# Designing a nanobody against a universal stress protein

The nanobody covers a patch of helix, strand and loop on a universal stress protein from Pseudomonadota, where charged side chains lie among hydrophobic ones. All structures and outcomes here are model predictions, not experimental findings.

Target sequence: MLGTRILVAYDGAELSAKALDIALQQLRENPQISVDVVFVEEVAPLRTGVEVVDEDIQCQRDAIFNQLRDKVAAVEMVKLHRLRGQNVSYVLLRFAEEHNCNLIVLGSRGLTGIREFLGSVSHAVVQHSLVPVLIIK

Starting nanobody: QVQLVETGGGLVQPGGSLRLSCAASGFTFLYYEMGWARQVPGKGLEWVSRIQFGVPPYYQDSVKGRFTISRDNAKSTVYLQMNSLKPEDTAVYYCAKAFYIDGIETWLWGQGTQVTVSS

The predicted pose of the binder on its target:
């Protein structure tokens, strides 16, 4: 058993959905595991002190989160977190530290990444994590 | 225990330079946004600069081109290089560390270091 407090990074992409399914299987096999599923909304750097939110982006984010919530609604040991930050990988890393997660699970790339390459978020998490990281290909 | 210890303040003539340092401990330094704020006499606290790995630094307009924020992750230290100092830069400068409550950004402050720019 690799971890008992699992952080799953979720962005709605196929590989992040696969990462969630793997964590849920671990939970079914070991019911004492807890799973924190973290959906991070990337925000632009503040250059003017005013945050601008694209209406289409916000709708996409709501749809992704609603699908996530529906998917795990019946799973009592799963907690959902909708977070915001300018650097997604560091939101994940400090969440894991602050919540004592002892395993991070994420897809090898996100919504826009090329299948053959490690995405920027997963690369940074692997490079800087102080806990085990499980990359789902 | 999170600690932020500022050093490098002092008295300097207009046009001079100072380098502020903030030694940080009690957390994984790399993970967190760090910054400098200042309290100018007779005014409230205002942001000077902020730095986060992988994100361009923020500078308030009045210091752009004169001040440079940097960090040394191996030493868990954030710096503010202040050049071309002006009397209006006179303030207490505070080091700041971000932390998050339910995804809401909150800040921890050091004790501050005095910078005085005068003839």
């Amino acid at each position: 058993m690799l971890g008992t407090r699992i952080l799953v990074a979720y962005d709605g992409a196929e590989l992040s959905a696969k990462a969630l399914d793997i964590a849920l299987q671990q939970l079914r096999e070991n019911p004492q595991i807890s799973v924190d599923v973290v959906f991070v909304e990337e925000v632009a750097p503040l250059r003017t002190g005013v945050e601008v939110v694209d209406e289409d982006i916000q709708c996409q984010r709501d749809a992704i989160f609603n699908q996530l919530r529906d998917k795990v609604a019946a799973v009592e040991m799963v907690k959902l977190h909708r977070l915001r930050g300018q650097n997604v990988s560091y939101v994940l890393l400090r969440f894991a530290e602050e919540h004592n997660c002892n395993l991070i699970v994420l897809g090898s790339r996100g919504l826009t990444g090329i299948r053959e390459f490690l995405g920027s978020v997963s690369h940074a998490v692997v490079q800087h994590s102080l806990v085990p990281v499980l990359i789902i290909k | 225990q999170v600690q932020l210890v500022e050093t490098g303040g002092g008295l300097v003539q207009p046009g001079g330079s100072l380098r502020l340092s903030c030694a940080a401990s009690g957390f994984t330094f790399l993970y967190y946004e760090m910054g400098w704020a200042r309290q100018v006499p007779g005014k409230g606290l205002e942001w000077v600069s902020r730095i986060q790995f992988g994100v361009p630094p923020y500078y308030q307009d009045s210091v752009k081109g004169r001040f440079t924020i940097s960090r040394d992750n191996a030493k868990s230290t954030v710096y503010l290089q202040m050049n071309s100092l002006k009397p209006e830069d006179t303030a207490v400068y505070y080091c700041a560390k971000a932390f998050y409550i339910d995804g809401i950004e909150t800040w921890l402050w050091g004790q501050g270091t005095q910078v005085t720019v005068s003839s």

Numbering runs sequentially along each chain, without an antibody scheme. Of the binder's three recognition loops, CDR1 starts against the target helix spanning Tyr90 to Glu98, CDR2 lies by target Gln86 and Asn87, and CDR3 reaches target Arg94. Each candidate changes the working design, the best nanobody so far, and is compared with it.

## 1. F99N

What does F99N do in CDR3?

Prediction: The candidate comes out about level, so the working design stays. Binder Phe99 only grazes target Glu98, and asparagine finds no lasting contact. Binder Tyr100 loses its hydrogen bond to target Arg94 at no evident cost.

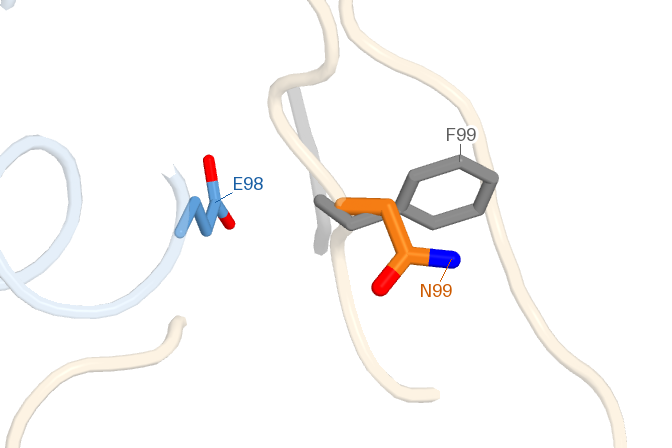
F99N beside target Glu98, with the old side chain gray, the new one orange and target residues blue. Throughout, dashed lines are the polar contacts of just the one model drawn; a bond that most other predictions lack is treated as absent in the text.

## 2. G54P/V55E

How does CDR2 respond to G54P/V55E?

Prediction: The effect is neutral, and neither change is kept. Binder Pro54 brushes target Asn87 and Tyr90, while Glu55 trades valine's packing against target Pro45 and Gln86 for a glancing contact with Gln86. A new contact between binder Tyr58 and target Arg47 may compensate.

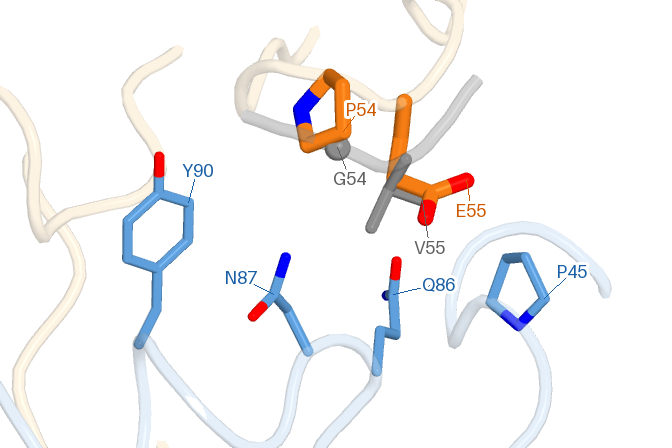
G54P/V55E with target Pro45, Gln86, Asn87 and Tyr90.

## 3. Y32D/Y58M

What follows from Y32D/Y58M, in CDR1 and CDR2?

Prediction: This candidate falls far behind and cannot be placed reliably on the target. Binder Tyr32 normally rests against target Arg94 and Glu98 and hydrogen-bonds to Glu97, whereas binder Tyr58 has no stable contact. That makes Y32D the likelier cause, though the pair cannot prove it.

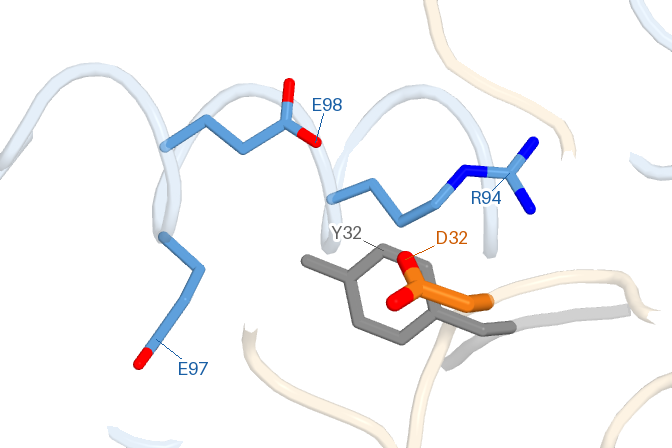
Y32D with target Arg94, Glu97 and Glu98.

## 4. F53L/V55M

How does F53L/V55M, two hydrophobic swaps in CDR2, fare?

Prediction: It comes out behind. In the working design, Phe53 lies against target Tyr90, and Val55 against target Pro45 and Gln86. The candidate's placement is uncertain, so contacts cannot show which change matters.

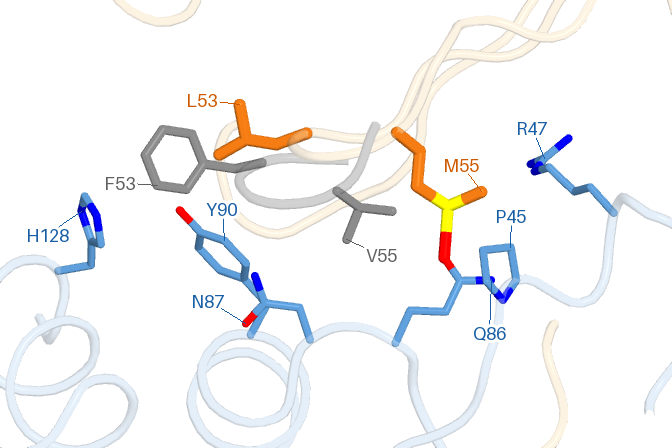
F53L/V55M with target Pro45, Gln86, Asn87 and Tyr90.

## 5. L30Y/D102I

What about L30Y/D102I, in CDR1 and CDR3?

Prediction: The effect is strongly negative, and no dependable binding arrangement emerges. Binder Leu30 normally nestles against target Tyr90 and His128, while binder Asp102 has no consistent target partner. Tyrosine may crowd the leucine's site, but either change could be responsible.

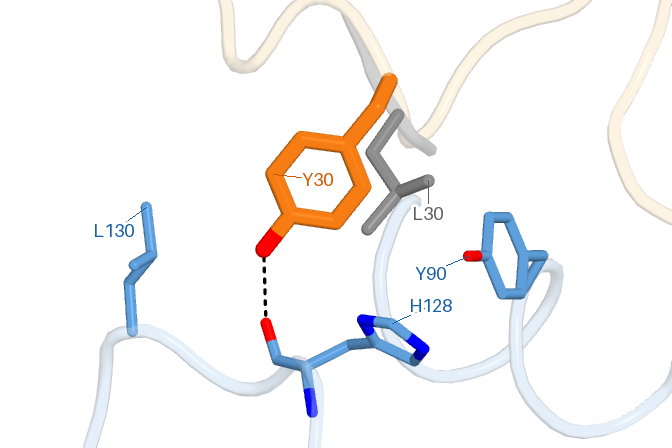
L30Y with target Tyr90, His128 and Leu130.

## 6. Y31F/G103D

Where does Y31F/G103D, in the same two loops, lead?

Prediction: It comes out far ahead and becomes the working design. Binder Phe31 gives up tyrosine's hydrogen bonds to the target backbone at His128 and Leu130, but sits against target Leu93, Arg94, Glu97 and Leu130. Where glycine only skims target Leu83, binder Asp103 presses against it and His81, and hydrogen-bonds to the histidine.

Binder Tyr100 also gains contact with target Leu83 and Val91, and binder Glu105 forms a salt bridge with target Arg94. A better-seated CDR3 may explain the gain, but neither change can be credited alone.

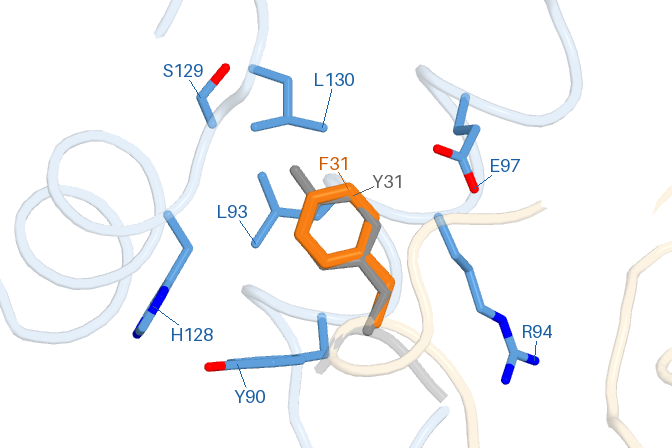
Y31F with target Leu93, Arg94, Glu97, His128 and Leu130.

## 7. L30I/A98Y

What happens with L30I/A98Y, in CDR1 and CDR3?

Prediction: The pair lands far behind. Binder Ile30 only grazes target Tyr90 and His128, which leucine meets closely. Binder Tyr98 leans on target Arg94, which loses its packing with binder Tyr100 and its salt bridge with binder Glu105. Either disturbance could contribute.

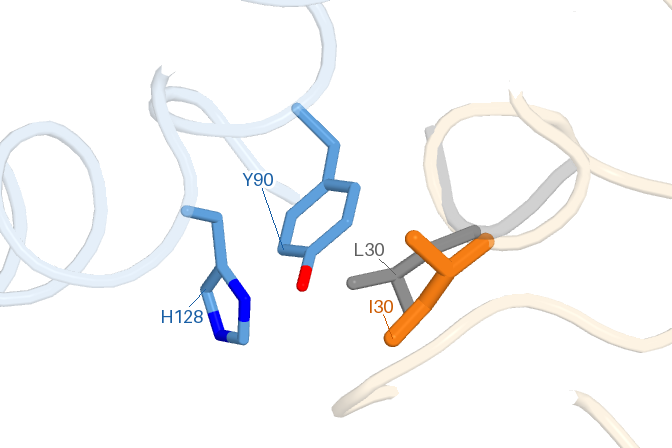
L30I with target Tyr90 and His128.

## 8. Y100I

How does Y100I, replacing a CDR3 ring with a branched chain, compare?

Prediction: The effect is negative. Binder Ile100 keeps contact with target Leu83 and a backbone hydrogen bond to Glu98. It loses tyrosine's contacts with target Val91 and Arg94 and the hydrogen bond to Arg84's backbone, and binder Glu105's salt bridge goes too. Tyrosine's reach and hydroxyl probably help span strand and helix.

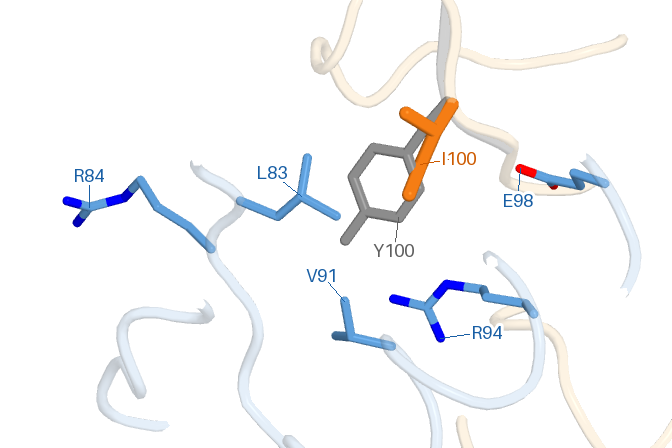
Y100I with target Leu83, Arg84, Val91, Arg94 and Glu98.

## 9. A98Y

What does A98Y do by itself?

Prediction: It puts the candidate far behind, even without L30I. Binder Ala98 just brushes target Arg94 and Glu98. Tyrosine presses against Arg94, but binder Phe31 loses target Glu97, binder Tyr100 loses target Val91, and the Glu105 salt bridge breaks. The added bulk seems to unsettle its neighbours.

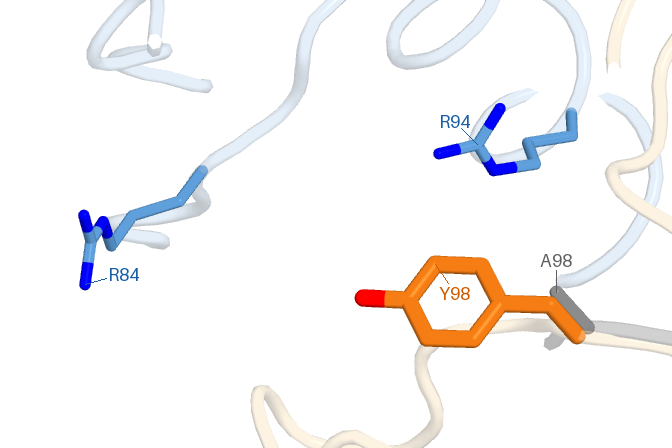
A98Y with target Arg84 and Arg94.

## 10. Y32A/Y100R

What comes of replacing two tyrosines with Y32A/Y100R?

Prediction: The effect is strongly negative, leaving the binder's position unresolved. Both rings normally contact target Arg94, so removing them plausibly strips packing from the middle of the site. Their separate shares are unknown.

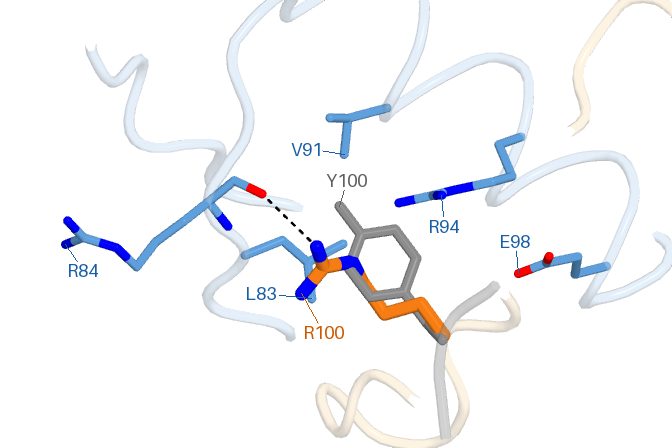
Y100R with target Leu83, Arg84, Val91, Arg94 and Glu98.

## 11. F99Y

Does adding a hydroxyl to CDR3 through F99Y matter?

Prediction: The candidate roughly ties and is not adopted. Either ring only skims target Glu98, and a new contact between binder Pro56 and target Arg47 brings no clear benefit. Together with F99N, this suggests a peripheral position.

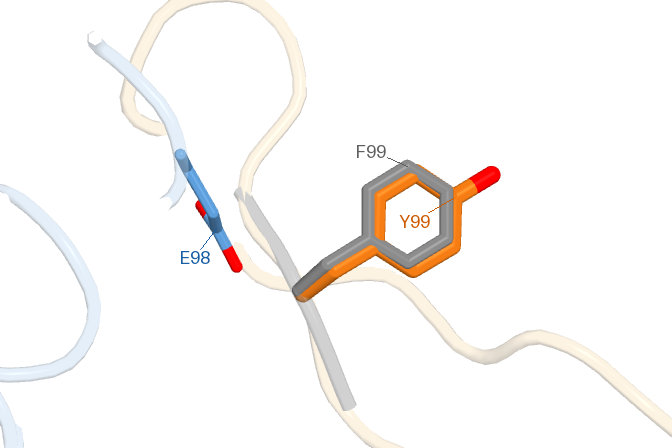
F99Y with target Glu98.

## 12. F31R

How does F31R, a positive charge in CDR1, fare?

Prediction: It comes out far behind, with no trustworthy placement. Binder Phe31 lies against target Leu93, Arg94, Glu97 and Leu130. Although Glu97 offers an opposite charge, arginine probably suits neither the leucines nor positive Arg94.

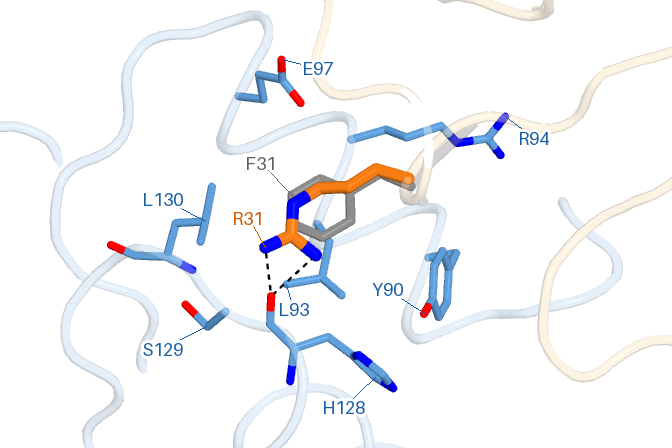
F31R with target Leu93, Arg94, Glu97 and Leu130.

## 13. F31L

And F31L, which keeps that position hydrophobic?

Prediction: Again the effect is strongly negative. Binder Leu31 contacts target Tyr90, Leu93 and Arg94, but no longer Glu97 or Leu130. Binder Phe53 loses its backbone hydrogen bond to target Asn87, and binder Tyr100 lets go of target Leu83 and Arg84. The site appears to need an aromatic ring's size and shape.

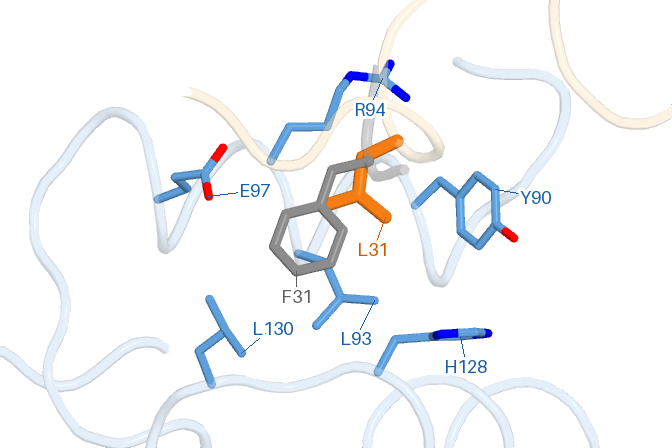
F31L with target Tyr90, Leu93, Arg94, Glu97 and Leu130.

## 14. Y32D

What does Y32D do alone in CDR1?

Prediction: The candidate drops far behind, and its docking becomes uncertain. Aspartate removes the ring that meets target Arg94 and Glu98, and likely cannot replace its hydrogen bond to Glu97. Those two glutamates may also repel it.

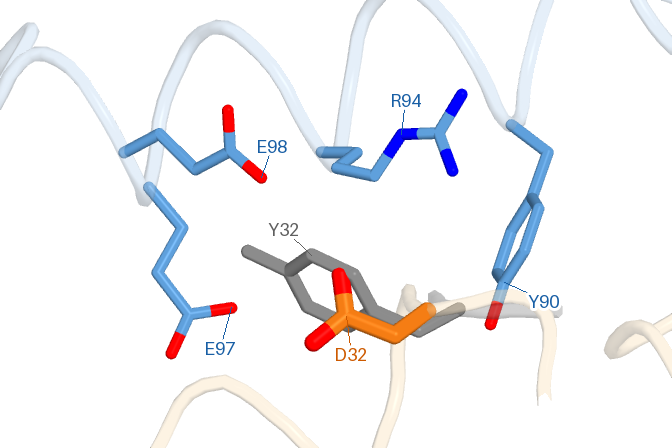
Y32D with target Tyr90, Arg94, Glu97 and Glu98.

## 15. F53L

What does F53L do alone in CDR2?

Prediction: The result is about even, so the working design stands. Like phenylalanine, binder Leu53 rests against target Tyr90 and hydrogen-bonds through its backbone to target Asn87. This points to V55M or the pairing as candidate 4's problem, though the working design has since changed.

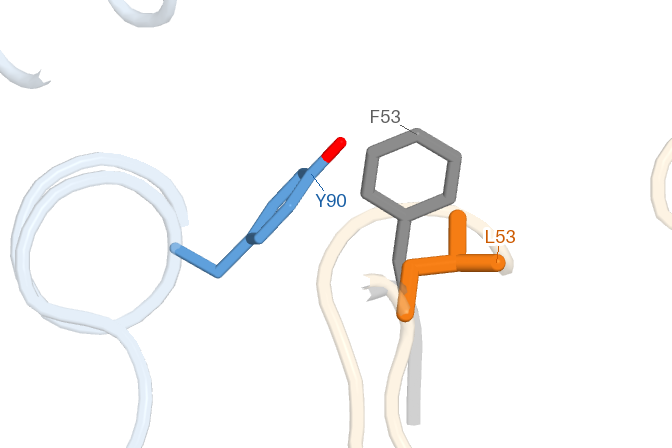
F53L with target Tyr90.

## 16. Q52E/F53Y

How does Q52E/F53Y play out in CDR2?

Prediction: It comes out ahead, and both changes are carried forward. Binder Glu52 keeps glutamine's hydrogen bond to target Gln86 and adds a salt bridge to target Arg94, while binder Glu105 loses its own. Binder Tyr53 preserves phenylalanine's contacts, and the backbone of binder Phe31 gains a hydrogen bond to Arg94. The new charge pairing is a plausible cause, but is not tested alone.

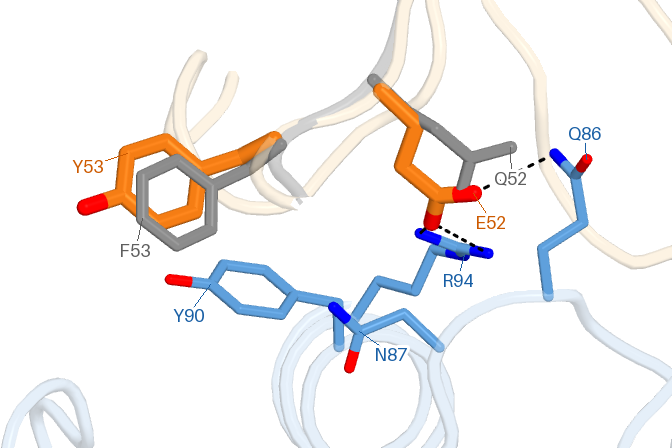
Q52E/F53Y with target Gln86, Asn87, Tyr90 and Arg94.

## 17. A98Y

What does A98Y do in this updated working design?

Prediction: The effect remains strongly negative. Binder Tyr98 again meets target Arg94, while binder Tyr100 loses its packing against target Val91 and Arg94. New bonds from binder Tyr32 and Lys97 to target Glu98 apparently cannot make up for that.

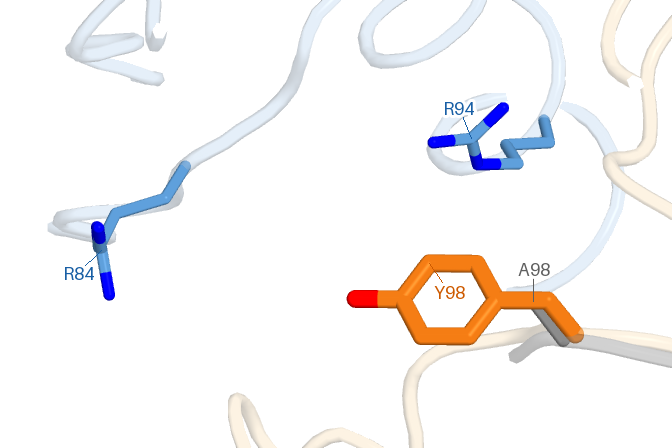
A98Y with target Arg84 and Arg94.

## 18. Y53E

What happens when Y53E trades a CDR2 ring for an acid?

Prediction: The effect is positive, and the change joins the working design. Binder Glu53 retains the backbone hydrogen bond to target Asn87 and the contact with target Tyr90. These unchanged contacts do not explain the gain.

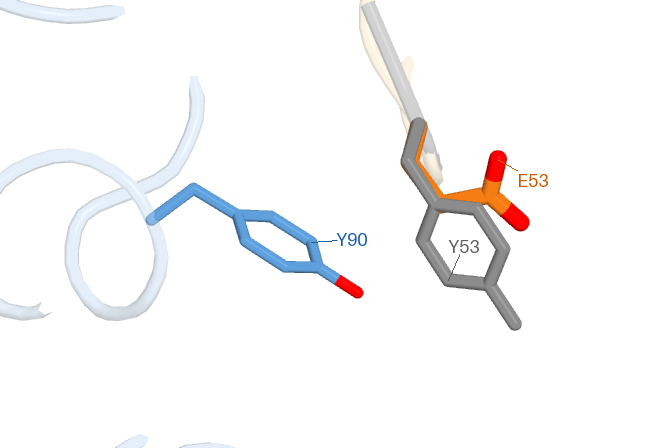
Y53E with target Tyr90.

## The resulting design

Candidate 18 is the best overall. It carries Y31F/Q52E/F53E/G103D and comes out far ahead of the start in the prediction, with a confidently modelled interface.

Final nanobody: QVQLVETGGGLVQPGGSLRLSCAASGFTFLFYEMGWARQVPGKGLEWVSRIEEGVPPYYQDSVKGRFTISRDNAKSTVYLQMNSLKPEDTAVYYCAKAFYIDDIETWLWGQGTQVTVSS

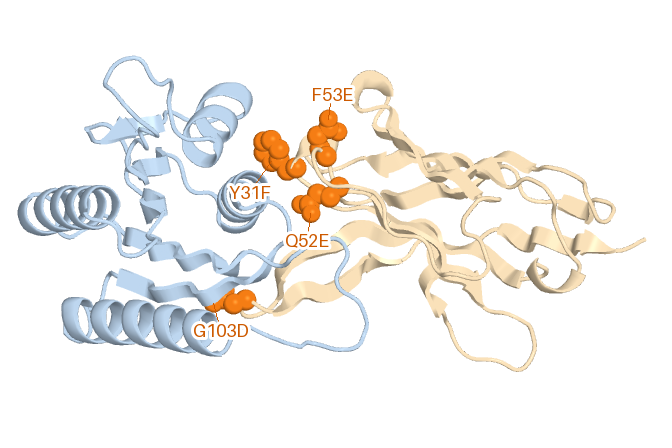
The final complex, with the target pale blue, the binder pale orange and side chains that differ from the start as orange spheres.

## What this target wants

The predictions favor aromatic rings around target Arg94. Binder Phe31 covers target Leu93 and Leu130, binder Tyr32 hydrogen-bonds to target Glu97, and binder Tyr100 spans the target's helix and strand. Binder Leu30 and Val55 supply flanking hydrophobic contacts, though neither is tested alone.

The favored designs also carry specifically placed acids: binder Glu52 by target Gln86 and Arg94, and binder Asp103 by target His81, each introduced alongside another change. Binder position 53 bonds to target Asn87 through its backbone and accepts varied side chains, with glutamate predicted to beat tyrosine. Position 99 appears indifferent to the changes tried.

The predictions argue against arginine or leucine at binder position 31, aspartate at 32 and isoleucine at 100. They also favor keeping alanine at 98, where tyrosine gains a contact of its own while neighbouring residues lose theirs.